Client: The target is an MSCRAMM family protein from Bacilli, possibly a single domain: MVELTKENRLTPGGVVLTKIDDQSGEVLQGAVFELQDANGTVLQSGLTTGADGKLAIDGLAPGVYQLVETQAPTGYELDATPIEFEIERSQTAVVELTKENRLTPGGVVLTKIDDQSGEVLQGA

The starting antibody Fv, with heavy (HC) and light (LC) chains each numbered sequentially: VH: EVQLQQSGAELVRPGALVKLSCKASGFTLTVGAIHWVKQRPEQGLEWIGRIIPLIGKTIYDPKFQGKASITADTSSNTAYLQLSSLTSEDTAVYYCARLYGRGGGKKLDYWGQGTSVTVSS VL: DIQMTQSPASLSVSVGETVTITCRASENVYNYLAWYQQKQGKSPQLLVYAASNLADGVPSRFSGSGSGTQYSLKINSLQSEDFGNYYCQHNYYGYPYTFGGGTKLEIK

A model of the two together, with the target as the first chain:
């Protein structure tokens, strides 16, 4: 819904991906993705989840796309399985995706309360 | 303020089904995971299972497979525990709790007040 | 399943004494271990997570320690409000997240 200016109109061709821990459901910063077309051609790279665990892409033309994780959050196992999605010609809502990562067994992901590095790691 | 408000006590017959609720306030269920814990009278804590409400994914202790069904409704910010085919062994207090944190920092940091279920013939 | 063996099952002690409760895991849980206190008629409350980290608001007379398969909760200079039940729980990989059998701490 737009009408203040052309630059303020909604961007109908958008996608938001939320990255979460597969055990706790906590959001994960630092996952890096590529956006690819249906044939695997890389369209954008370096797409990184922020502190809220999200990355967003606007302005996509109608078509079939995929997101491929190229770097896992620190301590997590990479899962490069493509996540396919479609931007429809008349799309009015952002496509919402969720991807889980598994913490490497014995690896360390510190919270503010757990940032005494080494003790959890040494327990591995 | 983070709170988990659980539904009221239940008195039910053997073989019946009960659905317990756990309403979150002060946070949204799309953050973290909700765990369910059973405590029989004068007994210890037993882990039942958990749900990640954002994606609806559940895991159960094998001994509760087929007994318990955990769901969540993110639009009402409420998690549920359904218990089926009730027997006297199901008489207990049932807690919901939020799991928060990652890796070794995971913890059940907020607990509901518990719901008493009594199964009597 | 990882089994958690907690001991002792009960203790009868006086205010001011020092208490140690132990929890043994059937396999390494890599410090993915929490301790909970449950007072009569109340919900459990978090005391310790990651084996040794005190939760917010927990008095410093409580401490957690251990590694591998052996973990302990220590209460120095026991206070009257510390009586109740104590449970360990692992949250390492592999479900279920099993609790220990509990320790009832009573006034002598």
């Amino acid at each position: 819904m737009v009408e203040l200016t052309k630059e303020n109109r909604l961007t109908p061709g958008g996608v938001v991906l939320t990255k979460i821990d597969d055990q706790s459901g906590e959001v994960l910063q630092g996952a890096v993705f590529e956006l690819q077309d249906a044939n695997g051609t890389v369209l954008q790279s370096g797409l990184t989840t922020g502190a809220d665990g999200k990355l967003a892409i606007d302005g996509l033309a109608p078509g079939v796309y995929q997101l491929v994780e190229t770097q896992a959050p620190t301590g997590y196992e990479l899962d490069a399985t493509p996540i396919e999605f479609e931007i429809e010609r008349s799309q009015t809502a952002v496509v919402e995706l969720t991807k889980e990562n598994r913490l490497t067994p014995g690896g360390v992901v510190l919270t503010k309360i757990d940032d005494q590095s080494g003790e959890v790691l040494q327990g591995a | 303020e983070v709170q988990l408000q659980q539904s009221g006590a239940e008195l039910v017959r053997p073989g019946a089904l009960v659905k317990l609720s756990c309403k979150a306030s002060g946070f949204t269920l799309t953050v973290g995971a909700i765990h369910w814990v059973k405590q029989r009278p004068e007994q210890g804590l037993e882990w039942i299972g958990r749900i990640i409400p954002l994606i609806g994914k559940t895991i159960y202790d094998p001994k509760f497979q087929g007994k318990a069904s955990i769901t969540a409704d993110t639009s009402s910010n409420t998690a549920y525990l359904q218990l089926s085919s009730l027997t006297s062994e199901d008489t207990a207090v049932y807690y919901c709790a939020r799991l928060y944190g990652r890796g070794g920092g995971k913890k059940l940091d907020y607990w509901g007040q518990g719901t008493s279920v009594t199964v009597s013939s | 399943d990882i089994q958690m063996t907690q001991s002792p099952a009960s203790l009868s002690v006086s205010v001011g004494e020092t208490v140690t409760i132990t929890c043994r895991a059937s396999e390494n849980v890599y410090n993915y271990l929490a301790w909970y206190q449950q007072k009569q008629g109340k919900s459990p409350q978090l005391l310790v997570y990651a084996a040794s980290n005190l939760a917010d608001g927990v008095p410093s007379r409580f401490s957690g320690s251990g590694s591998g398969t052996q973990y302990s909760l220590k209460i120095n200079s026991l206070q009257s409000e510390d009586f109740g039940n104590y449970y360990c729980q692992h949250n390492y990989y592999g479900y279920p997240y099993t609790f220990g059998g509990g320790t009832k701490l009573e006034i002598k």

Consultant: All structures and binding changes here are computational predictions, not measurements.

Client: Assume we change HC R to K at position 102 and LC Y to W at position 30. Is binding predicted to drop?

Consultant: Yes, it is. Neither design has a reliable pose, so contacts can't say why. The start remains the baseline.

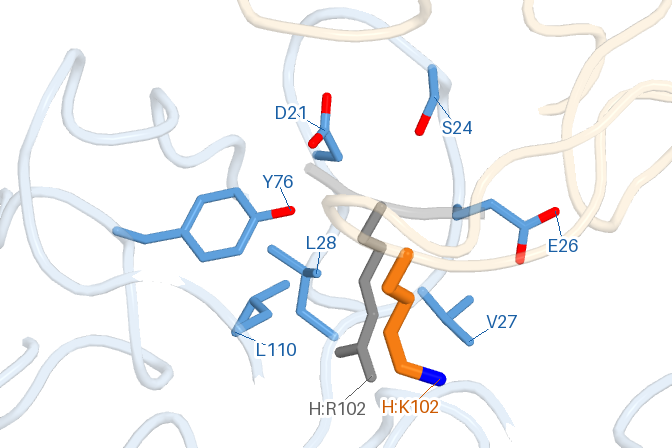
HC R to K at position 102 near target E26 and L28, with the old side chain gray, the new orange and target residues blue. The close-ups each come from a single predicted structure, whose polar contacts are dashed; the text goes by what most predictions agree on, which may be fewer bonds.

Client: Is it a worse binder with HC V to S at position 31 and G to Y at position 103?

Consultant: No, it's predicted to bind better, and becomes the baseline. A credible pose appears: HC Y103, in CDR-H3, rests against target Y76, while HC S31, in CDR-H1, grazes target E26. Aromatic packing plausibly helps, though neither change is isolated.

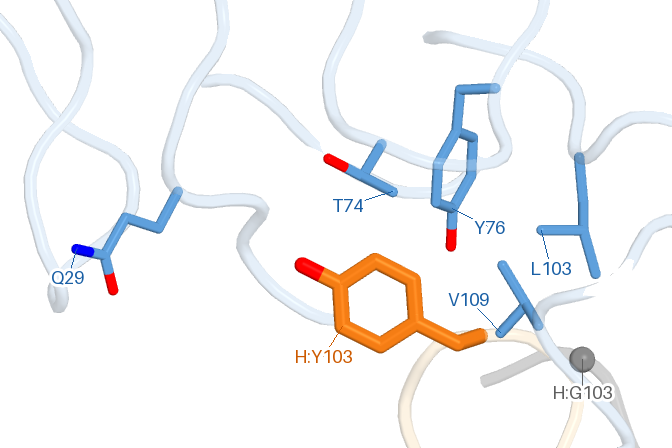
HC G to Y at position 103, near target Q29 and Y76.

Client: Does it bind better with HC A to L at position 33?

Consultant: No, it's predicted to be far worse. HC A33 nestles against target S24, their backbones hydrogen-bonded. Leucine leaves no dependable pose, perhaps because it needs more room.

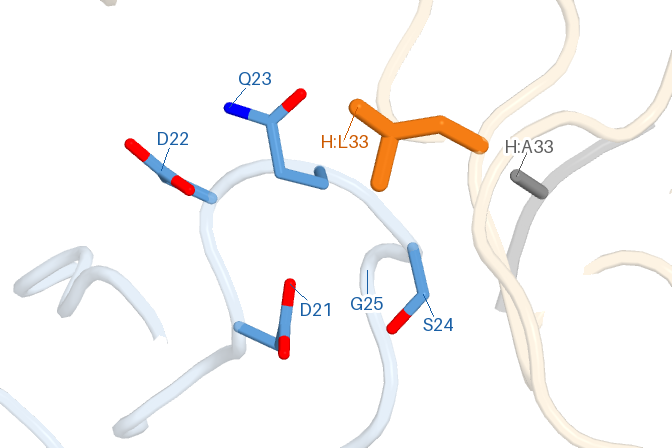
HC A to L at position 33, near target Q23 and S24.

Client: Suppose LC Y becomes M at position 30, and Y becomes I at position 92. Does predicted binding drop?

Consultant: Yes, sharply. LC Y30 lies against target G106 and LC Y92 against target P105, and without them the pose becomes uncertain. Flat rings may suit this proline-glycine loop better than aliphatic chains.

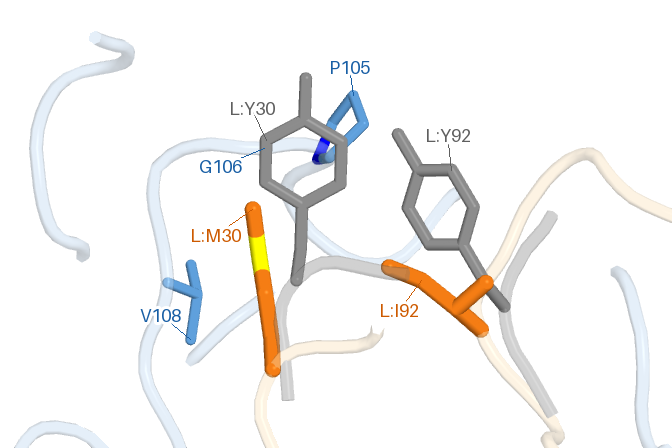
LC Y to M at position 30 and Y to I at position 92, near target P105 and G106.

Client: Is it worse than the baseline after LC Y to R at position 32?

Consultant: Yes, much worse in the prediction. This CDR-L1 tyrosine covers target L103, a natural hydrophobic partner for a ring. With arginine, this design finds no convincing pose.

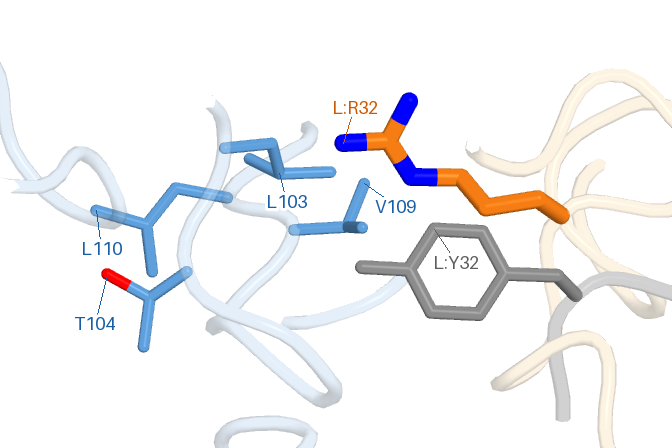
LC Y to R at position 32, near target L103 and T104.

Client: Do HC G to V at position 101 and Y to L at position 103 improve binding?

Consultant: No, predicted binding is far weaker, with no settled pose. The HC G101 backbone hydrogen-bonds to target E26, and HC Y103 contacts target Y76. Valine may constrain the loop, or leucine may substitute poorly for the ring.

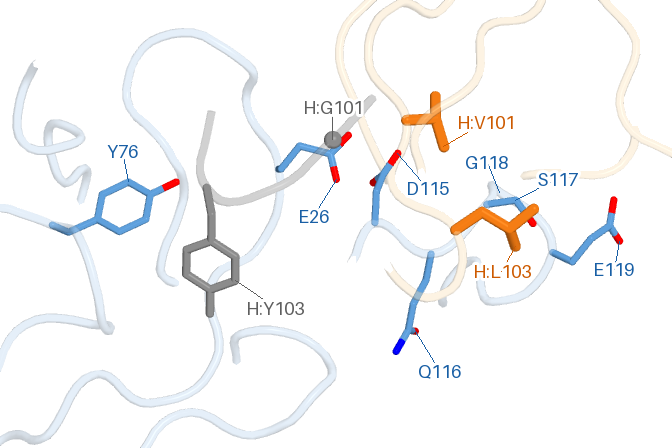
HC G to V at position 101 and Y to L at position 103, overlaid on the baseline pose near target E26 and Y76.

Client: Assume HC A to N at position 33. Is a drop predicted?

Consultant: Yes, a large one. The pose that holds alanine against target S24 becomes unreliable. Polar asparagine fares like nonpolar leucine, suggesting that size is the obstacle.

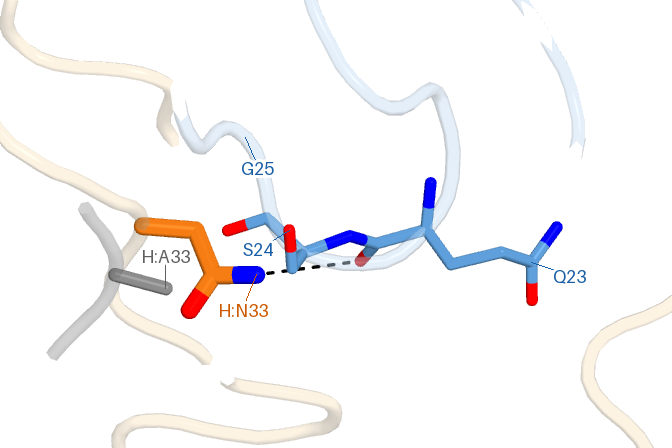
HC A to N at position 33, near target S24 and G25.

Client: Is it a worse binder after HC Y to T at position 100?

Consultant: No, it's predicted to bind better, and this is the new baseline. Tyrosine touches target E26 and Q116; threonine keeps only E26, and LC Y93 loses contact with target L103. Those losses don't explain the gain, though a smaller residue might let CDR-H3 settle.

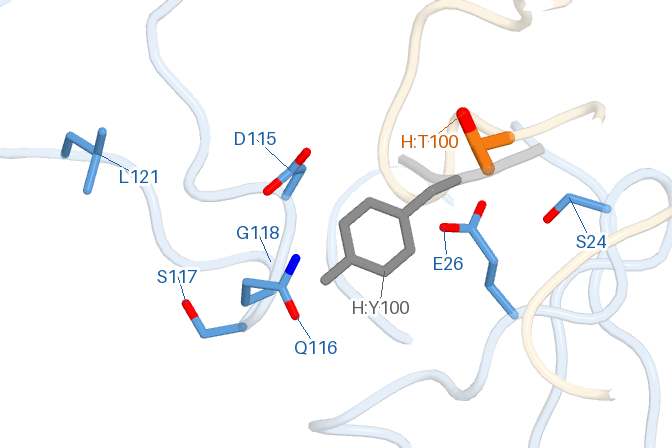
HC Y to T at position 100, near target E26 and Q116.

Client: Does it bind better with HC T to F at position 100 and Y to G at position 103?

Consultant: No, far worse by prediction, and the pose is lost. HC T100 touches target E26. HC Y103 now packs against target L28, Y76, I113, D115, S117 and G118, with hydrogen bonds to Y76 and the Q29 backbone. Glycine would empty that space, a likely cost, though phenylalanine may contribute.

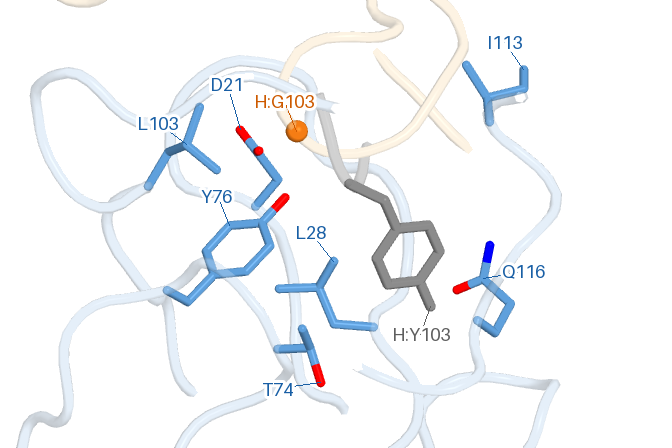
HC Y to G at position 103, near target L28, Y76 and I113.

Client: If LC Y becomes P at position 95, is binding expected to fall?

Consultant: Yes, steeply, with no trustworthy pose. LC Y95 has no consistent target contact, so the effect may be indirect: proline could reshape CDR-L3.

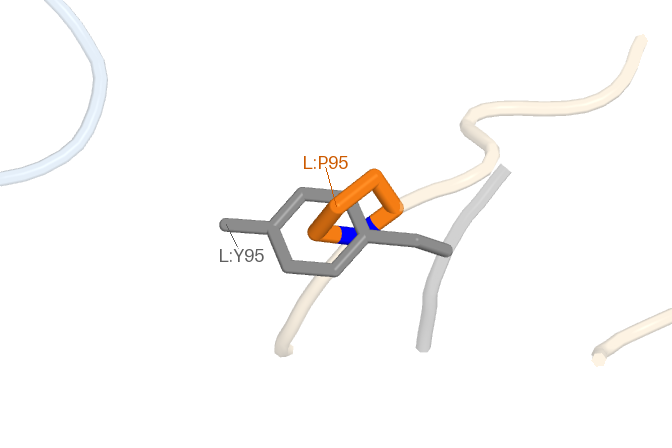
LC Y to P at position 95, overlaid on the baseline pose, with no target residue close enough to draw.

Client: Is it worse after HC G to R at position 32 together with LC Y to R at position 32?

Consultant: No, it's predicted to bind far better, and both carry into the baseline. HC G32 only brushes target S24 and E26, whereas arginine packs against E26 and forms a salt bridge. HC R102 gains a bridge to that glutamate too. LC R32 keeps the contact with target L103 and adds hydrogen bonds to the T104 and P105 backbone. That same LC change hurts alone on an earlier baseline, so its value seems to depend on context.

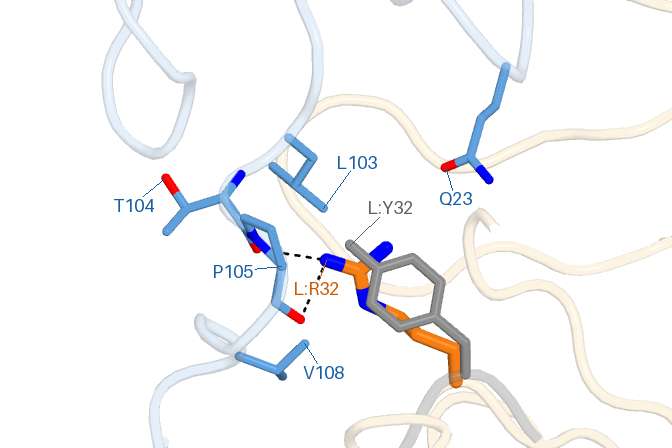
LC Y to R at position 32, near target L103, T104 and P105.

Client: Is binding better with HC A to P at position 33 and LC Y to G at position 92?

Consultant: No, the prediction is much worse, with no clear pose. Proline lacks a backbone NH and could disrupt the pairing with target S24, while glycine removes the ring against target P105. Either could be responsible.

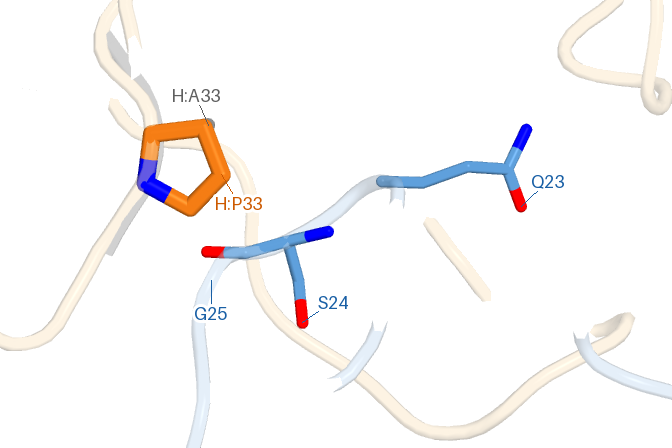
HC A to P at position 33, overlaid on the baseline pose near target S24.

Client: Assume HC A to L at position 33 with LC Y to W at position 30. Does predicted binding drop?

Consultant: Yes, heavily. The fit of HC A33 at target S24, and of LC Y30 at target P105 and G106, gives way to an uncertain pose. This leucine is already costly alone, so tryptophan's role is unclear.

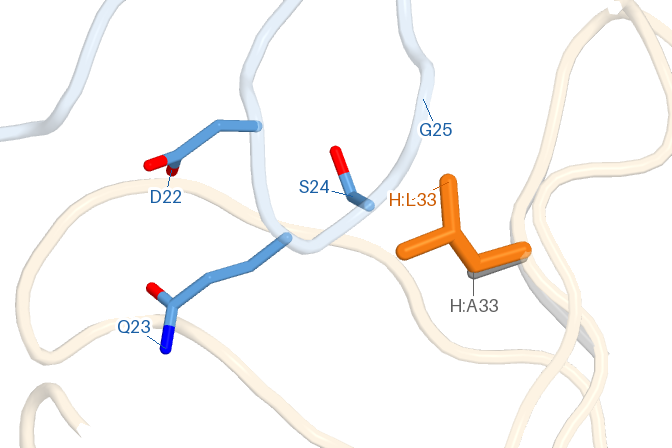
HC A to L at position 33, overlaid on the baseline pose near target Q23 and S24.

Client: Is it a worse binder after HC I to Y at position 55?

Consultant: Yes, far worse as modelled. This CDR-H2 isoleucine sits on target strand residues I20, T98 and E100. Tyrosine loses I20 but hydrogen-bonds to E100, while HC I52, HC L54 and LC Y97 gain packing on target I20, T18 and Q23 respectively. The contacts don't readily explain so large a loss.

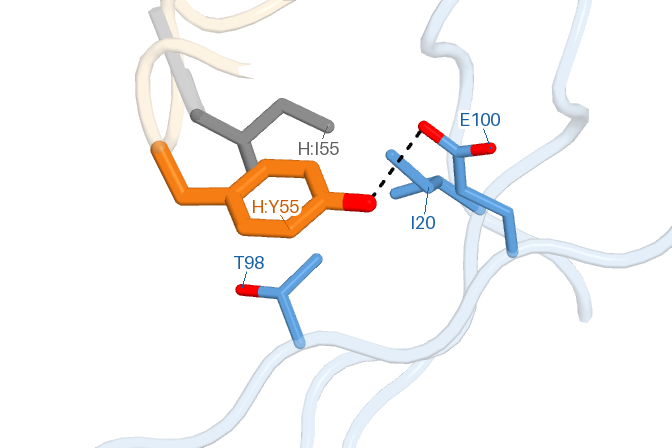
HC I to Y at position 55, near target I20, T98 and E100.

Client: Does it bind better with HC K to A at position 106 and LC Y to E at position 93?

Consultant: No, it's expected to be far worse, without a reliable pose. HC K106 forms a salt bridge with target D21 and touches Q23. LC Y93 lies against target Q23 and R102, hydrogen-bonding to the L103 backbone. Removing positive charge and adding negative may both suit this acidic area poorly.

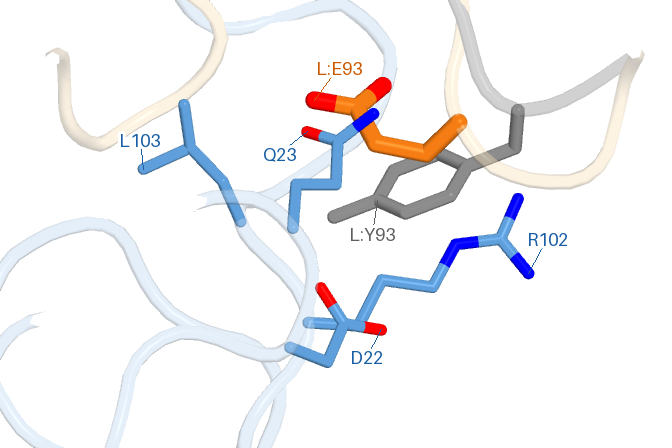
LC Y to E at position 93, overlaid on the baseline pose near target Q23, R102 and L103.

Client: Suppose HC S becomes V at position 31, and G becomes A at position 104. Is a drop predicted?

Consultant: Yes, a large one, and the pose is uncertain. HC S31 only skims target S24, G25 and E26, and HC G104 skims target L103. Such light contacts explain little; crowding or altered loop shape is possible.

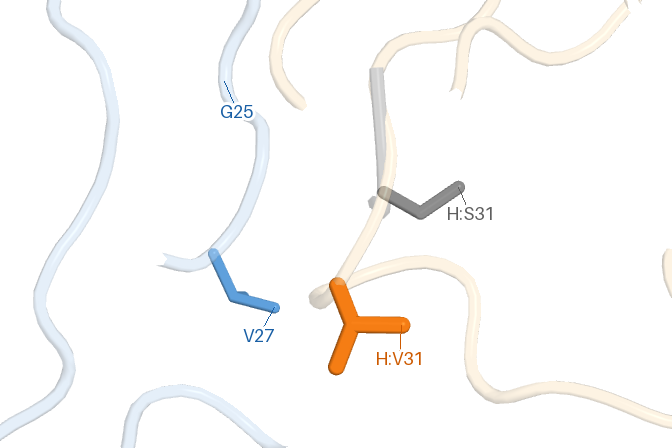
HC S to V at position 31, near target G25 and V27.

Client: Which design is best overall?

Consultant: The one carrying HC S31, R32, T100 and Y103 with LC R32. It's predicted to bind far better than the start, with moderate confidence in its interface: VH: EVQLQQSGAELVRPGALVKLSCKASGFTLTSRAIHWVKQRPEQGLEWIGRIIPLIGKTIYDPKFQGKASITADTSSNTAYLQLSSLTSEDTAVYYCARLTGRYGGKKLDYWGQGTSVTVSS VL: DIQMTQSPASLSVSVGETVTITCRASENVYNRLAWYQQKQGKSPQLLVYAASNLADGVPSRFSGSGSGTQYSLKINSLQSEDFGNYYCQHNYYGYPYTFGGGTKLEIK

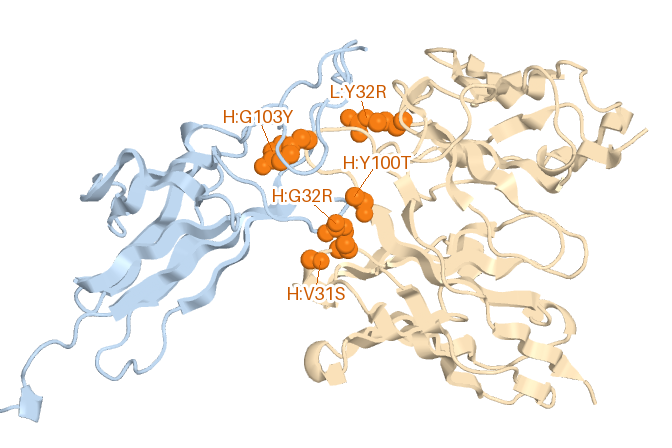
The whole final complex, target pale blue and binder pale orange, with side chains that differ from the start as orange spheres.

Client: What does this target want from a binder?

Consultant: The predictions favor positive side chains facing its acids: HC R32 and R102 at target E26, HC K106 at D21, and HC K57 at E100. They favor tyrosine at HC 103 against target L28 and Y76, and at LC 30, 92 and 93 along the target's R102 to G106 loop. LC R32 suits that loop's backbone, at least alongside HC R32.

They also favor compact residues: HC A33 against target S24, HC T100, and HC I55 on target I20. They argue against enlarging HC 33, tyrosine at HC 55, proline at LC 95, and stripping away the contacting tyrosines, though that last lesson rests on paired changes.